# Editing a nanobody against a nucleotidyltransferase family protein

The starting design is a 126-residue nanobody that sits against strands and neighbouring loops of its target, a nucleotidyltransferase family protein from a Verrucomicrobiota bacterium. Every structure and binding outcome here comes from computation, and none has been measured.

Target sequence: MDLFQELGALIGKLQEAQIDYALCGGFAVAAHGIVRATEDIDLMVQEEAMGKLRAVVEPTGFWLQPEPLFFKEGKVKIYRFVKTQSGERDFVILDVLAVTPAVRAAWETRCSLKTDFGPVPVVSREGLIQLKTLRGSGQDLDDIEKLKER

Starting nanobody: EVQLVESGGGLVQAGDSLRLSCTASGRTVRDYMVAWFRQAPGKEREFVSVINQSLGISDYADSVRGRFSISADSAKNTVYLQMNSLKPEDTAVYYCAVAEKSRRRFYVNVEEYSHWGQGTQVTVSS

A model of the two together, with the target as the first chain:
């Protein structure tokens, strides 16, 4: 399964349906010029958009998992979708971060960046630093340092 | 060693629901990829559903998607298969099984699973 092709197809469907979203996570870091491996697709949307998002992505094979994921004492809420390849059952995870008060600043400061798929709404450098500071993993700390170098 | 016991099977009519349980002992189900398989008379054991609880993801055979749901209760060390809108074609012995977890794929083949329960019979009459 080609993750970059999956991202491109997904972006096309979201923009056709006029879903208000922002790219976040590893692909957003890459859109800001910091090259690193990434294995999942990460988006941000407002909670109110989740029903429309689901209706757009499930026909493409991204199935919503029954329980949202909660982190940081419920301050971070992720709707997880999984797409599997027939046969081998390799999967791609699509994580959709719901806009909660804890992450609202990252949503409000989202910006349009040129990508291989055209202009795409992306969480800003500052927004990515805020999201990664909230999680605080080793990879997040490395990404924060690189994001701050500008 | 992990031991698995299925329960909840029975005789029902088409359109009915059943919930199967797979209770583990010796190890926690959270440590494993846990799947349900089924075997109809004269047929090979086939994949039904799988859960990776630590990643919060699950998957289904196409024939049951939308009708069946898999879930886990870590406090009871139990994995469930909720079976709705049952059809005569769902008649089979249902087995739960465990395998080592994977970050990148679901296991859907019998040989990928190391420990199995005894099975529970589900019979759906028309």
């Amino acid at each position: 399964m080609d993750l970059f092709q999956e991202l491109g197809a997904l972006i096309g469907k979201l923009q056709e349906a006029q879903i208000d979203y922002a790219l976040c996570g590893g692909f957003a870091v890459a859109a800001h010029g910091i090259v690193r491996a990434t294995e999942d697709i990460d988006l941000m949307v407002q909670e109110e958009a989740m029903g429309k998002l689901r209706a757009v992505v499930e026909p493409t094979g991204f199935w919503l998992q029954p329980e949202p994921l909660f982190f940081k004492e419920g301050k971070v809420k992720i709707y997880r979708f999984v797409k599997t390849q027939s046969g081998e059952r390799d999967f791609v995870i699509l994580d959709v971060l719901a806009v909660t008060p804890a992450v609202r600043a990252a949503w409000e400061t989202r910006c349009s960046l040129k990508t291989d798929f055209g202009p795409v709404p992306v969480v800003s450098r500052e927004g990515l630093i805020q999201l990664k500071t909230l999680r605080g993993s080793g990879q997040d700390l490395d990404d924060i340092e690189k994001l701050k170098e500008r | 060693e992990v031991q698995l016991v299925e329960s909840g099977g029975g005789l029902v009519q088409a359109g009915d629901s059943l919930r199967l349980s797979c209770t583990a002992s010796g190890r926690t189900v959270r440590d494993y990829m846990v799947a349900w398989f089924r075997q109809a008379p004269g047929k090979e054991r086939e994949f039904v559903s799988v859960i990776n609880q630590s990643l919060g993801i699950s998957d289904y055979a196409d024939s049951v998607r939308g009708r069946f749901s898999i879930s886990a209760d870590s406090a009871k060390n139990t994995v469930y298969l909720q079976m709705n809108s049952l059809k005569p074609e769902d008649t089979a012995v249902y087995y739960c099984a465990v395998a080592e977890k994977s970050r990148r794929r679901f296991y859907v083949n019998v040989e990928e699973y190391s420990h199995w329960g005894q099975g529970t019979q589900v019979t759906v009459s028309s």

Residues are numbered sequentially along each chain, without an antibody numbering scheme. In the binder's CDR2, Leu55 and Ile57 rest on target Phe91, Ser58 hydrogen-bonds to target Gln65, and Asp59 reaches target Thr84 and Arg89. In CDR3, Arg103 and Arg104 form salt bridges with target Glu39, while Phe106 lies across target Val82, Thr84 and Phe91.

Each mutant is compared with the parent, meaning the best design so far. Edited positions always belong to the binder.

## 1. Thr28 to Ser and Asn52 to Leu

Is this mutant predicted to bind more strongly than the parent, or more weakly? More strongly, so it becomes the parent.

Position 28, in CDR1, has no lasting contact before or after. In CDR2, Leu52 grazes target Phe91, which Asn52 did not, and a hydrocarbon may suit that aromatic neighbour. Binder Tyr60 gains a backbone hydrogen bond to target Arg89, while binder Arg104 and Phe106 lose touch with target Asp40 and Val82, respectively. Neither edit can be credited alone.

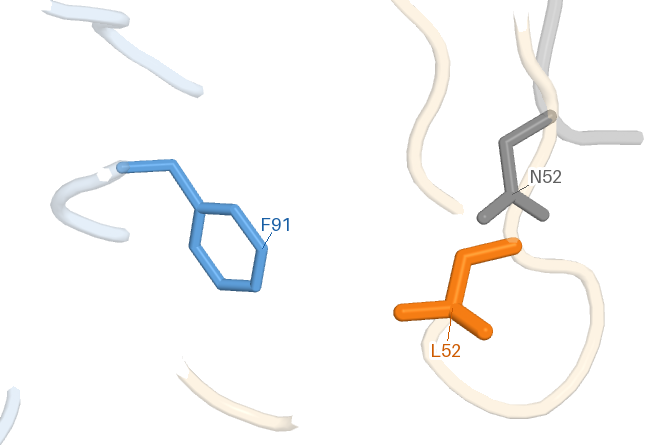
Asn52 to Leu beside target Phe91, with the old side chain gray, the new one orange and target residues blue. In every panel, a dashed line is a polar contact in that particular model; the text goes by what most predictions agree on, which may be fewer bonds.

## 2. Met33 to Gln

Would this mutant be expected to lose its grip on the target? No, its predicted grip stays about the same, and the parent is kept.

Neither side chain at this CDR1 position engages the target consistently, which probably explains why added polarity matters little.

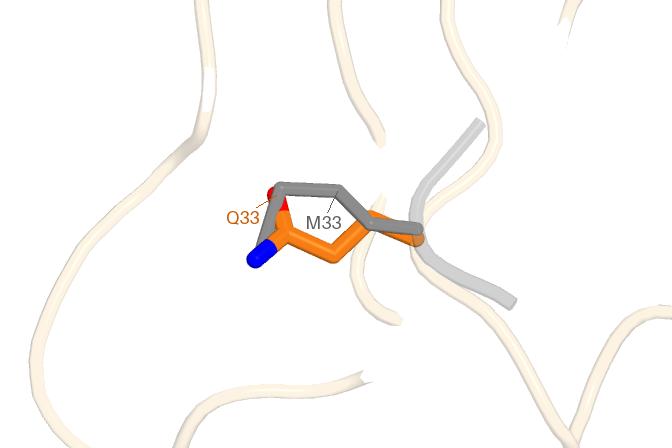
Met33 to Gln, with no target residue near enough to draw.

## 3. Glu112 to Asp

Is predicted binding better, worse or the same? About the same, so Glu112 stays.

The edit shortens a CDR3 side chain and preserves its charge. Neither version holds a steady contact in this pose.

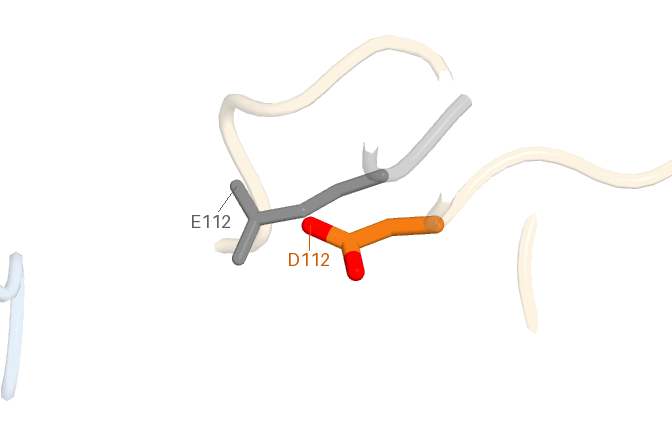
Glu112 to Asp, with no target residue in drawing range.

## 4. Ile57 to Leu

Does this edit improve the modelled affinity? No, it is far poorer, and the edit is dropped.

Leu57 keeps isoleucine's contacts with target Gln65, Arg80, Val82 and Phe91, and adds Ile93. Its CDR2 neighbours suffer, however: Leu55 leaves target Phe91, Asp59 stops packing on target Thr84, and Tyr60 loses its bond to target Arg89. Moving the side chain's branch one carbon outward may displace the loop.

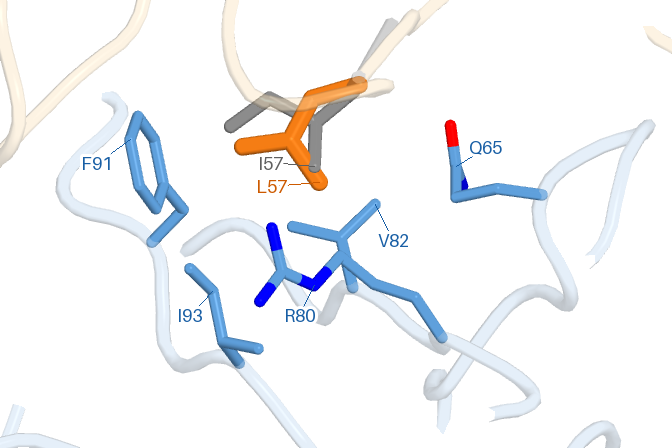
Ile57 to Leu among target Gln65, Arg80, Val82, Phe91 and Ile93.

## 5. Arg104 to Met and Arg105 to Trp

Would you call the prediction better, worse or a tie? Far worse, and the parent stands.

In the parent's CDR3, Arg104 pairs with target Glu39 and bonds backbone to backbone with target Phe91, while Arg105 hydrogen-bonds to the backbone of target Glu88. The mutant has no reliable pose. Removing two positive charges beside acidic loops is a plausible cause, though the edits cannot be separated.

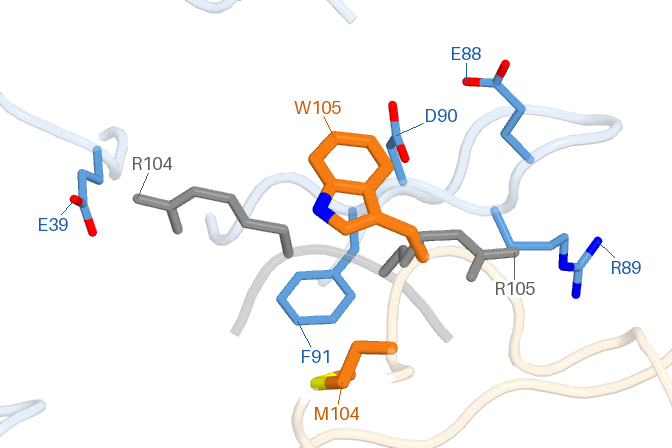
Arg104 to Met and Arg105 to Trp, overlaid on the parent's pose near target Glu39, Glu88, Asp90 and Phe91.

## 6. Arg105 to Tyr and Val108 to Tyr

What change in affinity is expected? A large decrease, so neither edit is kept.

Bulky rings replace the arginine that reaches target Glu88 and the small CDR3 valine that rests on target Arg89. The mutant cannot be placed with confidence, so lost charge and crowding both remain possible explanations.

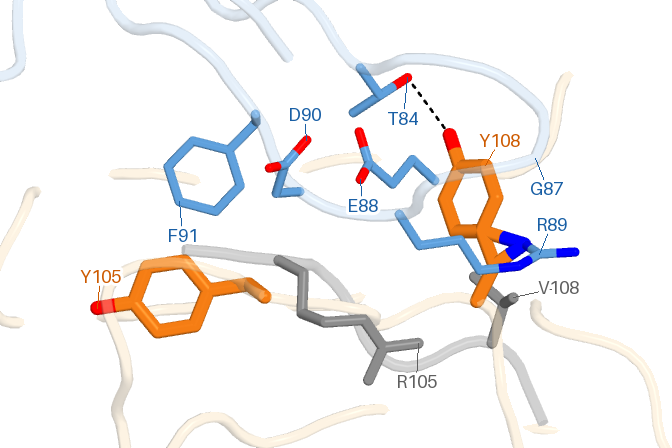
Arg105 to Tyr and Val108 to Tyr near target Thr84, Glu88, Arg89 and Asp90.

## 7. Asp31 to Lys and Arg105 to Lys

Does this mutant model as a stronger binder or a weaker one? Neither: it is roughly equivalent, and the parent remains.

Position 31, in CDR1, stays out of steady contact. Lys105 trades arginine's hydrogen bond for a salt bridge with target Glu88 and lies against target Asp90, while binder Arg104 regains target Asp40. This suggests that either long, positive side chain can serve at 105.

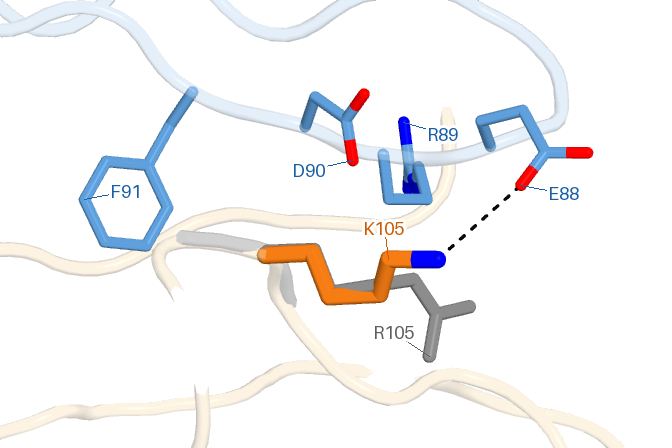
Arg105 to Lys beside target Glu88, Arg89, Asp90 and Phe91.

## 8. Val29 to Leu and Ile57 to Val

Would these edits loosen the predicted grip? No, it tightens, and this mutant becomes the parent.

Position 29, in CDR1, has no steady contact either way. Val57 gives up target Gln65 but keeps Arg80, Val82 and Phe91. Binder Arg104 now bridges to target Asp40 and packs against Phe91 and Ile93, although binder Tyr60 loses its backbone bond. Valine branches near the backbone like isoleucine and unlike leucine, and its smaller size may let both loops settle. Leu29 could also contribute indirectly.

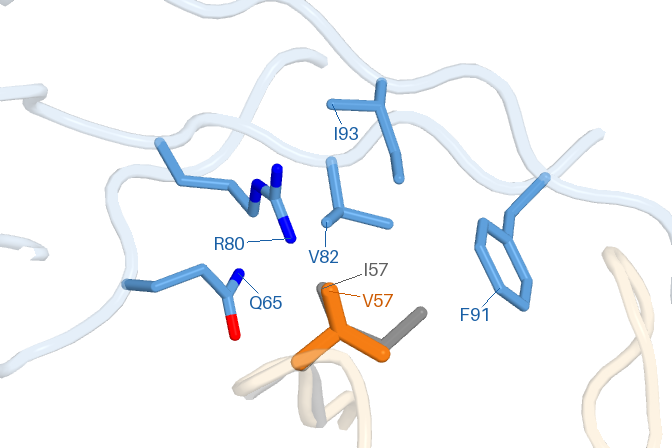
Ile57 to Val among target Gln65, Arg80, Val82, Phe91 and Ile93.

## 9. Phe106 to Ile

Is the computed binding better, worse or unchanged? Much worse, so Phe106 stays.

Phenylalanine spans target Val82, Thr84 and Phe91 from CDR3. Isoleucine keeps the backbone bond to target Arg89 and touches Arg89 and Phe91, but misses Val82 and Thr84. Binder Arg104 also loses its packing, though binder Leu52 moves onto target Phe91. Hydrophobicity alone seems insufficient without the ring's reach and shape.

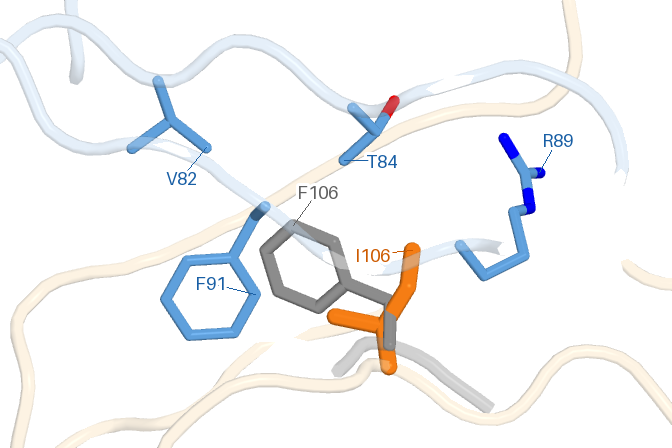
Phe106 to Ile beside target Val82, Thr84, Arg89 and Phe91.

## 10. Leu52 to Met and Phe106 to Ser

Does this pair raise the predicted affinity? No, it falls sharply, and both edits are discarded.

Leu52 only brushes target Phe91 in the parent, whereas Phe106 covers a broad patch. No dependable pose emerges. A small, polar serine would presumably leave that patch bare, but methionine's share is unknown.

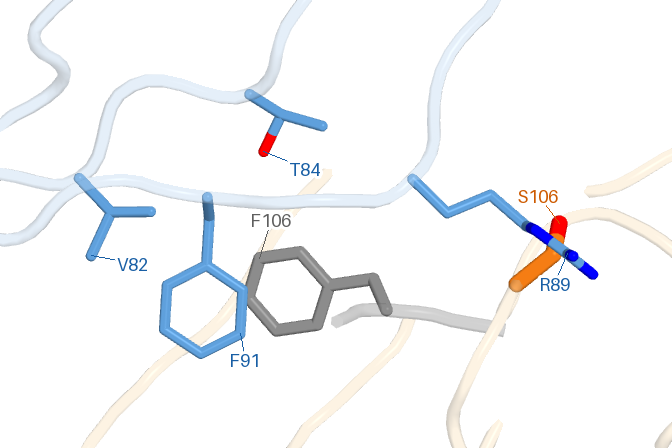
Phe106 to Ser, overlaid on the parent's pose near target Val82, Thr84, Arg89 and Phe91.

## 11. Leu55 to Met and Arg105 to Glu

Better, worse or a tie in predicted binding? Worse by a wide margin, so the parent holds.

Leu55 packs on target Phe91 and bonds through its backbone to target Arg80. In this parent, Arg105 forms a salt bridge with target Asp90 and lies against target Arg89 despite their like charges. The mutant's placement is uncertain. Glutamate could be repelled by Asp90 and Glu88, and Met55 may add to the loss.

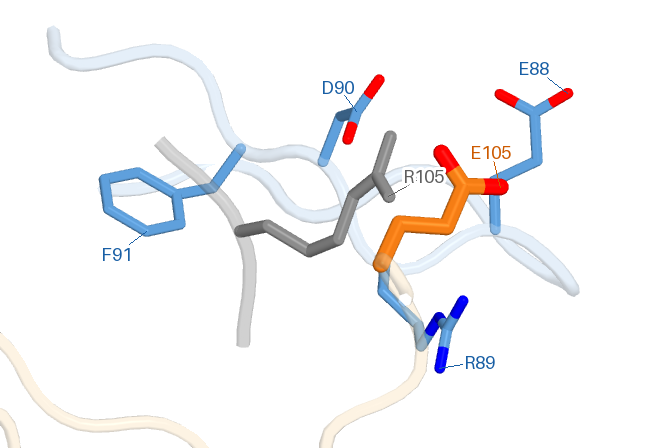
Arg105 to Glu, overlaid on the parent's pose near target Glu88, Arg89, Asp90 and Phe91.

## 12. Gly56 to Arg

Which way is affinity expected to move? Up, and this mutant becomes the parent.

In CDR2, glycine only skims target Gln65 and Arg80, while arginine packs against target Leu69. Binder Leu52 settles on target Phe91, and target Ile93 exchanges binder Arg104 for Val57. No new salt bridge appears, so the benefit probably comes from packing or a steadier loop.

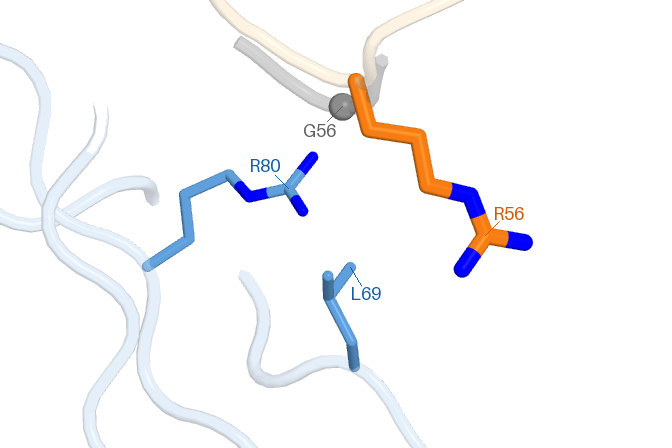
Gly56 to Arg near target Leu69 and Arg80.

## 13. Ser58 to Ile and Phe106 to Gly

Is this predicted to be a stronger binder than the parent, or a weaker one? A much weaker one, and it is set aside.

In CDR2, Ile58 keeps the backbone bond to target Gln65 but trades serine's side-chain bond for contact with target Pro66. Gly106 retains only its backbone bond to target Arg89. Binder Tyr107 moves onto target Thr84 and Phe91, apparently without making up for the missing ring. Binder Val57, Asp59 and Arg103 also each lose a contact. Both edits may contribute.

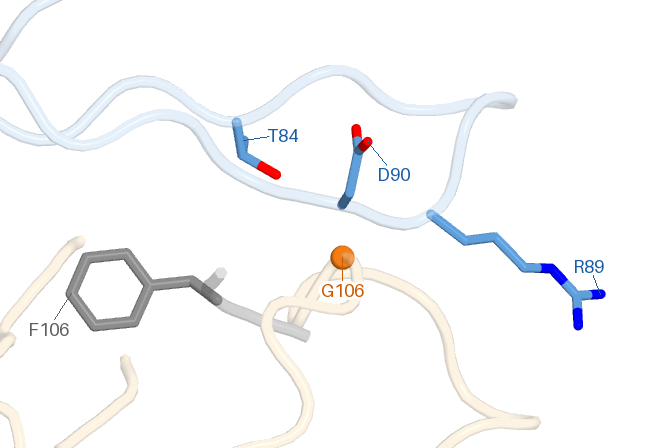
Phe106 to Gly, with the parent overlaid on the new pose near target Thr84, Arg89 and Asp90.

## 14. Arg105 to Asn

Would this mutant lose grip in the model? Yes, its predicted grip loosens greatly, so Arg105 stays.

This edit alone leaves no trustworthy pose. Asparagine can hydrogen-bond, but it is too short and lacks the charge to reproduce arginine's salt bridge with target Asp90. Together with the tolerated lysine, this points to a need for a long, positive side chain.

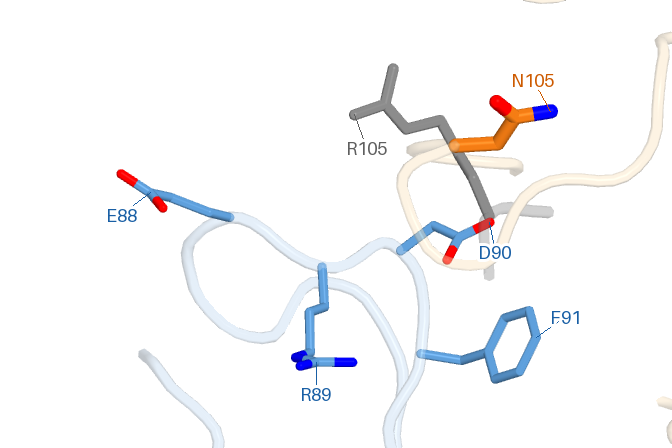
Arg105 to Asn beside target Glu88, Arg89, Asp90 and Phe91.

## 15. Arg103 to Tyr and Phe106 to Tyr

Is predicted binding better, worse or the same? Far worse, and the parent is retained.

The first edit removes a CDR3 salt bridge with target Glu39. The second adds a hydroxyl to the ring lying on target Val82, Thr84 and Phe91. Either could be costly, and the pose is too uncertain to tell which.

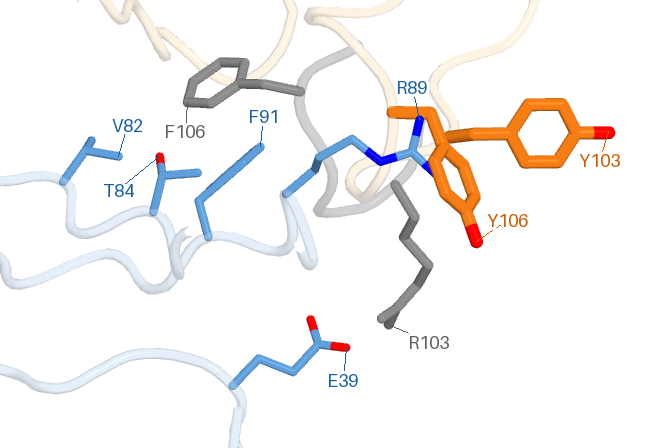
Arg103 to Tyr and Phe106 to Tyr, overlaid on the parent's pose near target Glu39, Val82, Thr84 and Phe91.

## 16. Arg56 to Val

Does valine give better computed affinity? No, about equal affinity, so Arg56 is kept.

Both side chains rest on target Leu69. That shared contact suggests that packing matters more here than positive charge.

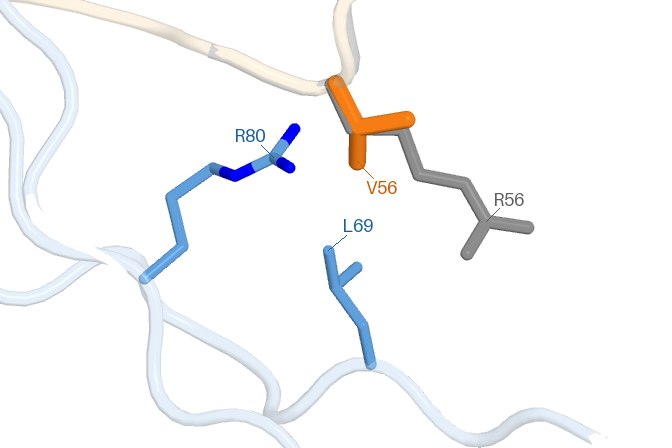
Arg56 to Val near target Leu69 and Arg80.

## 17. Leu55 to Gly and Asp59 to Glu

Is the prediction better, worse or a tie? Much worse, so neither edit is carried forward.

Glycine removes the side chain that covers target Phe91, and glutamate lengthens the one that hydrogen-bonds to target Thr84. No convincing pose results. Lost packing, a floppier CDR2 or a misplaced carboxylate could each be responsible.

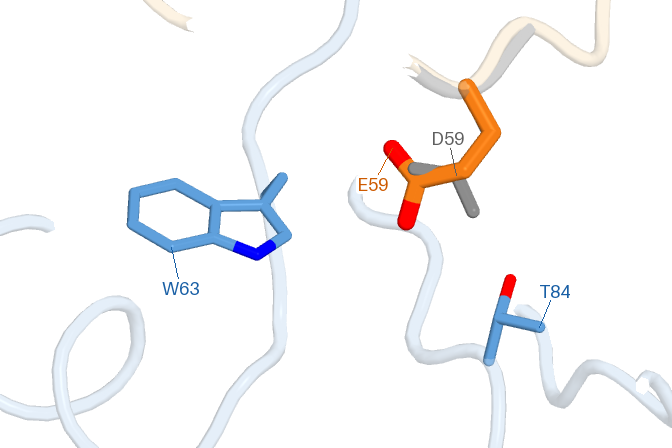
Asp59 to Glu, overlaid on the parent's pose near target Trp63 and Thr84.

## What this target wants from a binder

The best design is the mutant from trial 12, carrying Thr28 to Ser, Val29 to Leu, Asn52 to Leu, Gly56 to Arg and Ile57 to Val. It is predicted to bind far better than the start, with a confidently modelled interface.

Final nanobody: EVQLVESGGGLVQAGDSLRLSCTASGRSLRDYMVAWFRQAPGKEREFVSVILQSLRVSDYADSVRGRFSISADSAKNTVYLQMNSLKPEDTAVYYCAVAEKSRRRFYVNVEEYSHWGQGTQVTVSS

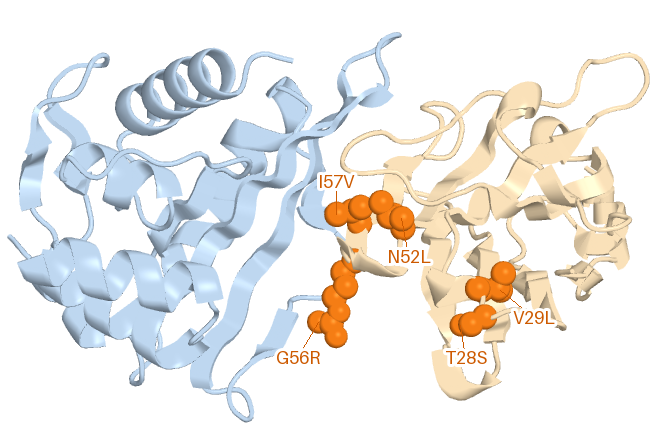
The whole final complex, with the target pale blue, the binder pale orange and side chains that differ from the start as orange spheres.

The predictions favor hydrophobic cover around target Phe91, supplied by binder Leu52, Leu55, Val57 and Phe106. Shape appears to matter: position 57 suits valine or isoleucine, and position 106 suits phenylalanine. At 56, either arginine or valine can reach target Leu69.

Around that patch, the predictions favor positive CDR3 side chains facing acidic loops: Arg103 and Arg104 at target Glu39 and Asp40, and arginine or lysine at 105 near target Glu88 and Asp90. Binder Ser58 and Asp59 add short polar links to target Gln65 and Thr84, and the backbones of binder residues 104 and 106 pair with target Phe91 and Arg89.

The clearest things to avoid, each predicted to weaken binding as a single edit, are leucine at 57, isoleucine at 106 and asparagine at 105. More broadly, every mutant that gives up Phe106 or the positive charge at 105 is predicted to bind far worse. Changes at 55, 58, 59, 103, 104 and 108 also call for caution, though each was tried only alongside another edit.